The target is the magnesium transporter MgtE intracellular domain-containing protein from Bacilli bacterium.

Target sequence: MDIKKIIPFLDDESLNLLVDKALEGKISESELVYALPFLSQEHITKVYQAIVEKRITFKIEVLLPFMSEALVEDLYSKVINKETDIIDEAVILPFLKPDKIKSMFINYINKL

Starting minibinder sequence: MEEVIKRLEKAIENLLDKVENGKLSKEVLKIFKAIAEDIKDTMEDIIETLPDGDEDRKELEALKKRLEEVIEKFEEAIEKLQ

Here is the predicted structure of the unmutated complex.
């Protein structure tokens, strides 16, 4: 079955199953990359969580443009606190609002 | 067919938003362009199954034209990062 040809025909329930199989490592990275523009924020959140929890390997740089503000902020926080090293913090900065960068910096420096 | 067209339109608009926001590295732009090209191939296959004059075919042809414009935007963005 050519998953890339079938994805536009998949309803939300079928996309949930596709995402679940991706989280089990049964869907190739290329197939998951292709699926990204079709996925809901709930799907994107699941993929993000699996990556940061090291349940799957995926180039998070490719996921980043699909992530909500909350997920981008979570990723940046984890990187500056050295909870993960999956991406350079400089790559994340363009996706953050300036006022959020300021508040996250203040929170970080106050914990030192 | 209506649902398929809606899903394709949403995906194309999603990709358009990403290229217009101008925050992507050259490598990521190339990956997203490849996604757009694969979507176009899928749309061409669907269009070929539909008779001339079919309303869904007309709608898909218009949507494919929009996707071609999105692909051109990705090409332009990639060249500017040379």
């Amino acid at each position: 079955m050519d998953i890339k040809k079938i994805i536009p025909f998949l309803d939300d329930e079928s996309l949930n199953l596709l995402v679940d199989k991706a989280l089990e490592g049964k869907i190739s990275e290329s197939e998951l990359v292709y699926a990204l523009p079709f996925l809901s924020q709930e799907h994107i959140t699941k993929v993000y969580q699996a990556i940061v929890e090291k349940r799957i390997t995926f180039k998070i740089e490719v996921l980043l443009p699909f992530m909500s503000e909350a997920l981008v902020e979570d990723l940046y926080s984890k990187v500056i606190n050295k909870e993960t090293d999956i991406i350079d913090e400089a790559v994340i900065l363009p996706f953050l609002k300036p006022d959020k960068i300021k508040s996250m910096f203040i929170n970080y420096i106050n914990k030192l | 067919m209506e649902e398929v067209i809606k899903r394709l339109e949403k995906a194309i608009e999603n990709l358009l938003d990403k290229v217009e926001n101008g925050k992507l590295s050259k490598e990521v732009l190339k990956i997203f362009k490849a996604i757009a090209e694969d979507i176009k191939d899928t749309m061409e296959d669907i269009i070929e199954t539909l008779p001339d004059g079919d309303e869904d075919r007309k709608e898909l042809e218009a949507l494919k034209k929009r996707l071609e414009e999105v692909i051109e935007k990705f090409e332009e963005a990639i060249e500017k990062l040379q």

All structures and outcomes here are computed, and none is measured in an experiment.

## Variant 1: K23R/I39Q

For K23R/I39Q, the predicted call is much worse binding. Binder loop residue K23 lies against target P94 and F95; arginine hydrogen-bonds to the P94 backbone but leaves F95. In helix 2, binder Q39 still meets target Y34 and F38, but its polar amide probably suits those rings less well than isoleucine does. The starting sequence remains the working design.

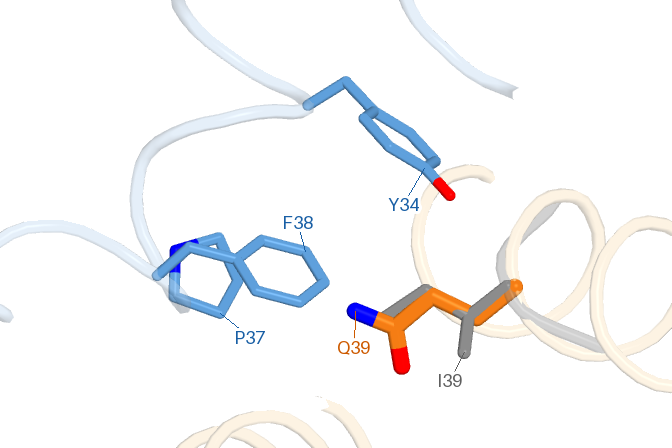
Binder I39Q, with the old side chain in gray, the new one in orange, and target Y34, P37 and F38 in blue. Each close-up shows one of several predicted models, with close polar atoms joined by dashes; the description keeps to bonds found in a majority of the models.

## Variant 2: R7E/I39N

The bottom line on R7E/I39N is far poorer predicted binding. Binder R7, in helix 1, hydrogen-bonds to the backbone of target P8 and L10. The variant cannot be placed reliably on the target, so its contacts are unknown. Plausibly, losing a hydrogen-bond donor at binder position 7 and hydrophobic bulk at 39 leaves too little to anchor it.

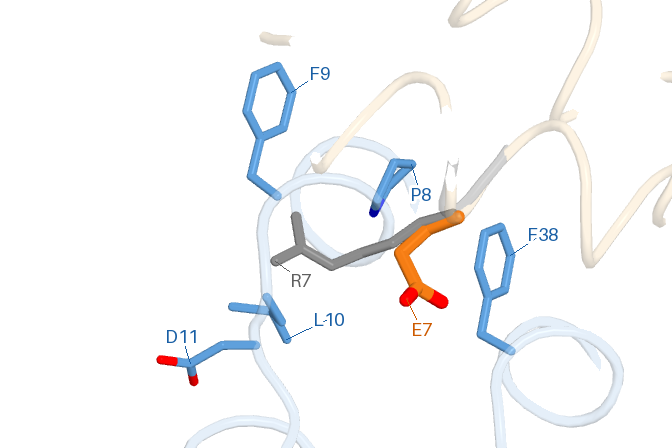
Binder R7E, overlaid on the earlier design's pose, near target P8, L10 and D11.

## Variant 3: K18R/I35N

Following K18R/I35N, the binder is expected to bind much less tightly. Binder R18 keeps lysine's contacts with target P65 and F66 and adds a backbone hydrogen bond. In helix 2, binder I35 covers target V33, Y34 and P37; asparagine bonds to the V33 backbone but gives up P37. The added hydrogen bonds apparently cannot repay the lost hydrophobic cover.

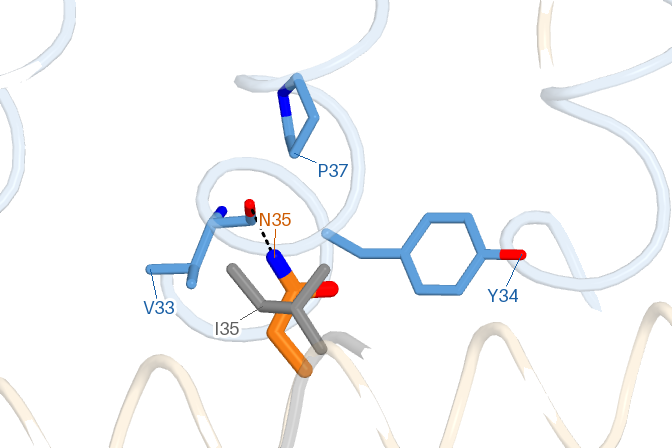
Binder I35N beside target V33, Y34 and P37.

## Variant 4: L24V/D38I

From what the model says, L24V/D38I likely diminishes binding. Binder loop position 24 touches target P65 with either side chain. In helix 2, binder I38 stays against target K4 and Y34 but cannot form aspartate's salt bridge with K4, which may be the cost.

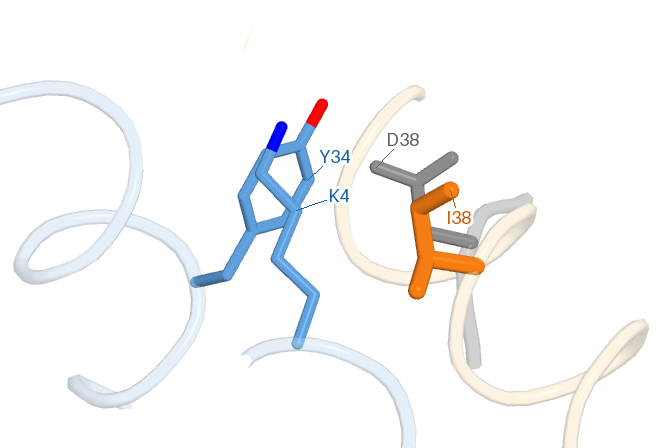
Binder D38I beside target K4 and Y34.

## Variant 5: R7E/L8Y

In the R7E/L8Y variant, the binder's modelled hold is much weaker. Binder Y8 meets target P8 and F38, as leucine does. Binder E7 only grazes those residues, and the hydrogen bonds to target P8 and L10 disappear. A carboxylate cannot donate to backbone carbonyls, a likely explanation, though tyrosine's bulk may also matter.

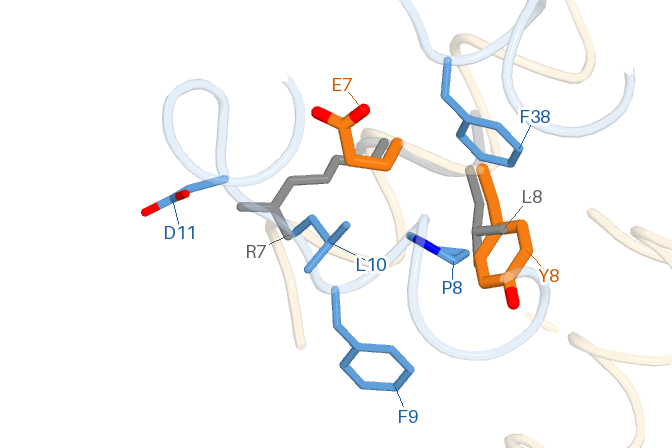
Binder R7E/L8Y near target P8, L10 and F38.

## Variant 6: R7M/N14F

For R7M/N14F, the computed call is far worse binding. Binder M7 rests on target F38 without arginine's hydrogen bonds. Farther along helix 1, binder F14 keeps target F66 but loses asparagine's bond to the target P37 backbone, and binder L15 also leaves P37. Even this largely hydrophobic surface seems to need polar partners for its exposed backbone.

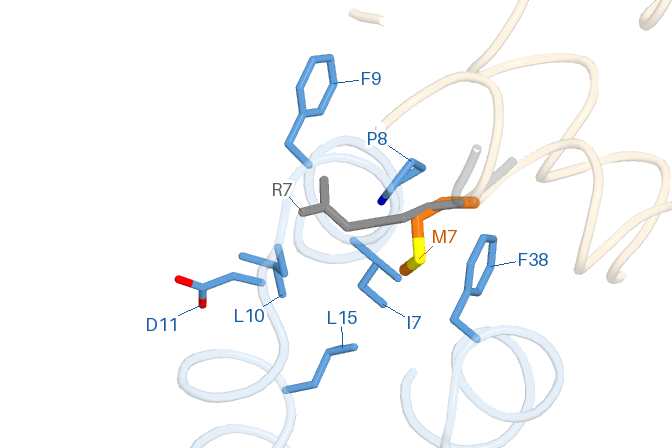
Binder R7M near target P8, L10 and F38.

## Variant 7: V4R/I39M

The bottom line on V4R/I39M is much poorer predicted binding. Binder position 4, early in helix 1, still touches target F9, while binder M39 retains target F38 but loses Y34. A new salt bridge from binder R7 to target D12 does not rescue the variant. Flexible methionine may fit the aromatic pair less snugly than branched isoleucine.

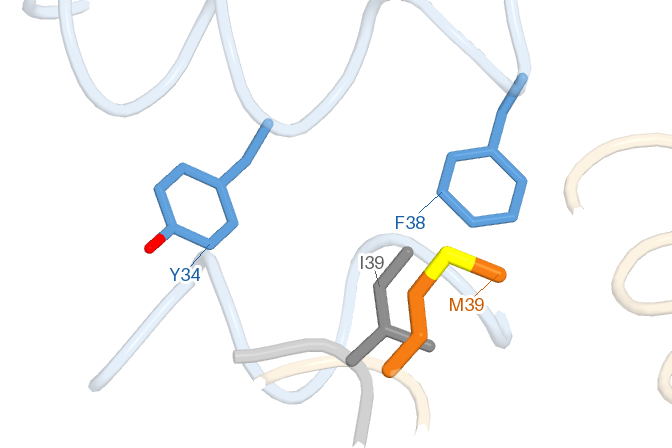
Binder I39M beside target Y34 and F38.

## Variant 8: F32V/I35V

Following F32V/I35V, the binder is predicted to bind far less tightly. Both mutations shrink helix 2 side chains. Binder V35 keeps target V33, Y34 and P37, but binder V32 has no lasting contact where phenylalanine reaches target P65 and F66. That lost ring packing is the likelier cause, although neither mutation is tested alone.

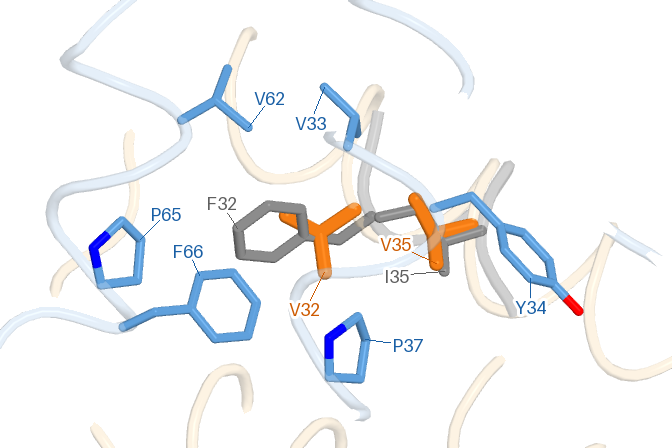
Binder F32V/I35V with target V33, Y34, P37, P65 and F66.

## Variant 9: L8F/I39L

According to the model, L8F/I39L likely diminishes binding sharply. Binder F8 keeps target P8 but loses F38, and binder L39 keeps target F38 but loses Y34. Both replacements are hydrophobic, which suggests that shape matters too: leucine and isoleucine differ only in where they branch.

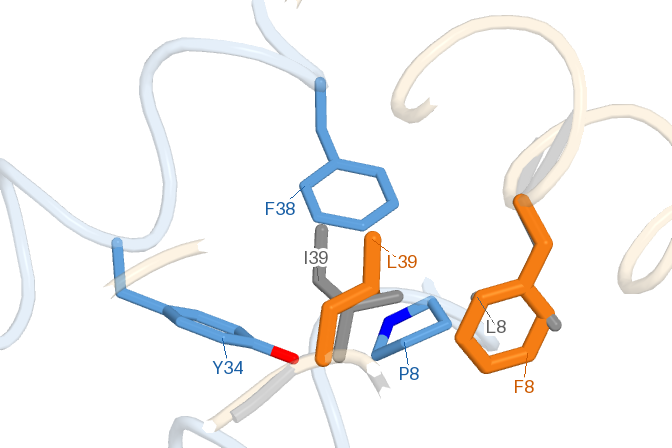
Binder L8F/I39L with target P8, Y34 and F38.

## Variant 10: E3R/R7N

In the E3R/R7N variant, the binder's predicted hold is stronger. Binder E3 has no regular partner, whereas R3 reaches target D11, putting a positive charge near an acid. Binder N7 preserves the backbone hydrogen bonds to target P8 and L10 while nestling against P8 and F38. Binder K10 also gains a bond to the target F38 backbone. A shorter donor may let helix 1 seat better, but either mutation could supply the gain. Both enter the working design.

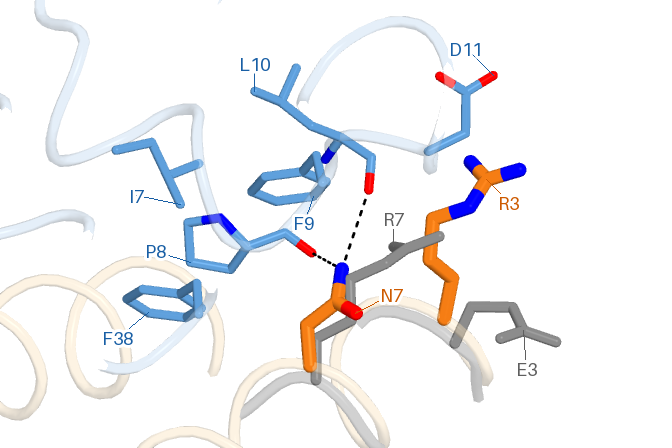
Binder E3R/R7N near target P8, L10, D11 and F38.

## Variant 11: L8I/E27W

For L8I/E27W, the predicted call is worse binding than the new working design. Binder I8 holds target P8 but loses F38. Early in helix 2, binder W27 trades a salt bridge with target K59 for contact with K59, E61 and V62. The broader contact apparently fails to offset the losses.

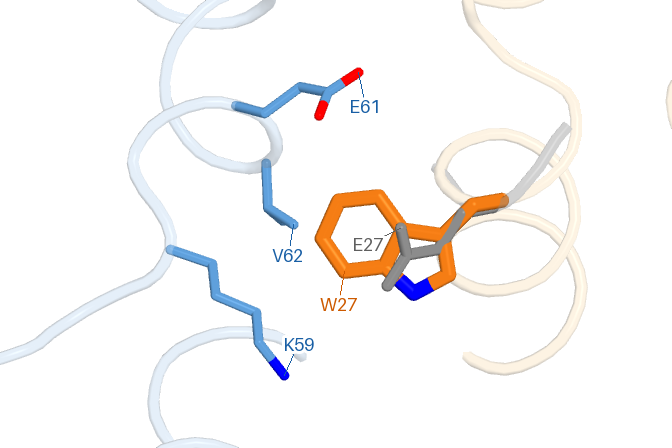
Binder E27W beside target K59, E61 and V62.

## Variant 12: L8N/I46L

The bottom line on L8N/I46L is poorer computed binding. Binder N8 keeps leucine's partners and hydrogen-bonds to the target P8 backbone, but binder N7 loses its own grip on P8. In helix 2, binder position 46 touches target F9 either way. The new amide may simply displace a useful neighbor.

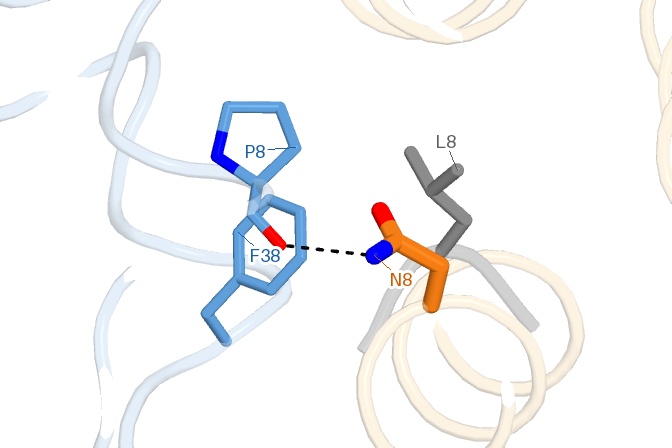
Binder L8N beside target P8 and F38.

## Variant 13: L8E/D45M

Following L8E/D45M, the binder is expected to bind much less tightly. Binder E8 brings a charge to a nonpolar patch and loses target F38. In helix 2, binder M45 only brushes target K5, where aspartate forms a salt bridge, and binder T42 loses that lysine too. Both mutations plausibly contribute.

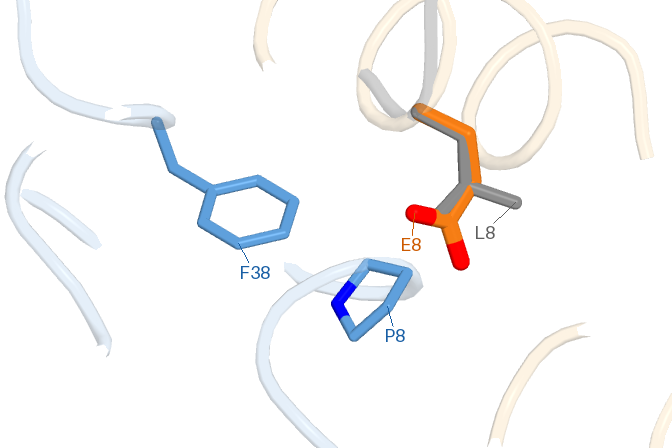
Binder L8E beside target P8 and F38.

## Variant 14: N7V/L15K

From what the model says, N7V/L15K likely diminishes binding greatly. No trustworthy arrangement of the complex emerges, so the explanation rests on the old contacts. Valine cannot make binder N7's side-chain hydrogen bonds, and lysine adds a charge where binder L15, in helix 1, covers target P37.

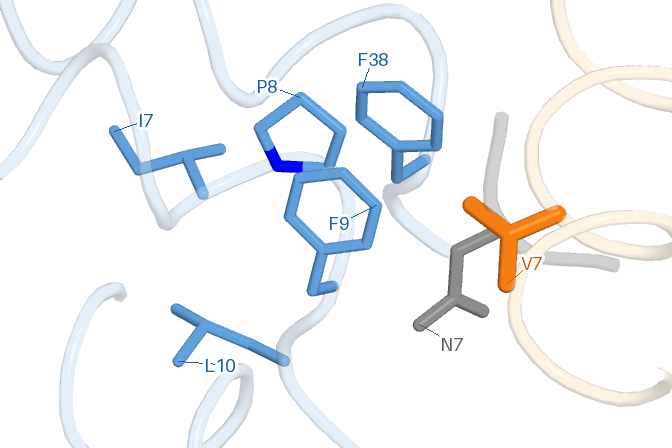
Binder N7V with target P8, L10 and F38.

## Variant 15: L15F/E27D

In the L15F/E27D variant, the binder's modelled hold is far weaker. Binder F15 still meets target P37, but binder I35 loses that proline, perhaps crowded out by the ring. Binder D27 keeps glutamate's charge yet loses the salt bridge to target K59, presumably because it is shorter.

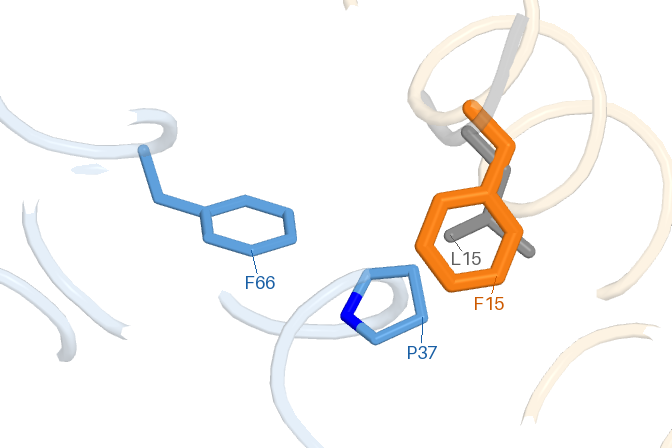
Binder L15F beside target P37 and F66.

## Variant 16: L29N/T42V

For L29N/T42V, the predicted call is better binding. Both positions lie in binder helix 2. Position 29 has no persistent target contact before or after, and position 42 rests against target K5 in both designs. Valine swaps threonine's hydroxyl for a methyl, which might suit lysine's hydrocarbon stem, but the contacts do not explain the gain. Both mutations are carried forward.

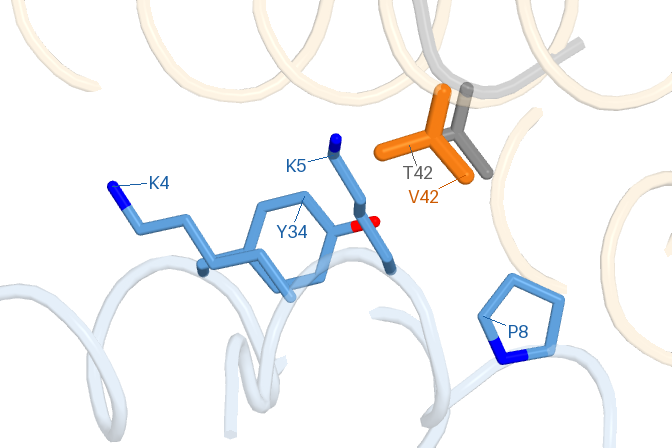
Binder T42V near target K4, K5, P8 and Y34.

## What the target wants

The best design overall carries E3R/R7N/L29N/T42V. It is predicted to bind better than the start, with a confidently modelled interface.

Final sequence: MERVIKNLEKAIENLLDKVENGKLSKEVNKIFKAIAEDIKDVMEDIIETLPDGDEDRKELEALKKRLEEVIEKFEEAIEKLQ

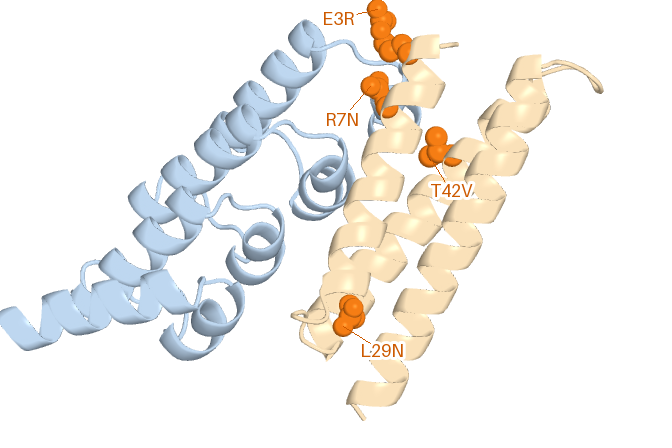
The final complex, with the target in pale blue, the binder in pale orange, and side chains that differ from the start as orange spheres.

Every variant changes two residues, so preferences at single positions are inferences.

The predictions favor a closely fitted hydrophobic face against the target's prolines and aromatic rings. Binder L8 covers target P8 and F38, binder L15 and I35 share target P37, binder I39 spans target Y34 and F38, and binder F32 meets target P65 and F66. Every variant that alters one of these fares worse, even when the replacement is hydrophobic.

They also favor hydrogen-bond donors facing the target's backbone, with asparagine at binder positions 7 and 14. Around the edge they favor complementary charges: binder R3 near target D11, and binder D38 and D45 opposite target K4 and K5. Binder E27 is less certain, since its salt bridge is absent from the final model. Valine appears to suit binder position 42, at least alongside N29.

The predictions argue against putting polar groups in the hydrophobic face, resizing or rebranching its side chains, removing the donors at binder positions 7 and 14, and trading salt bridges for nonpolar contact.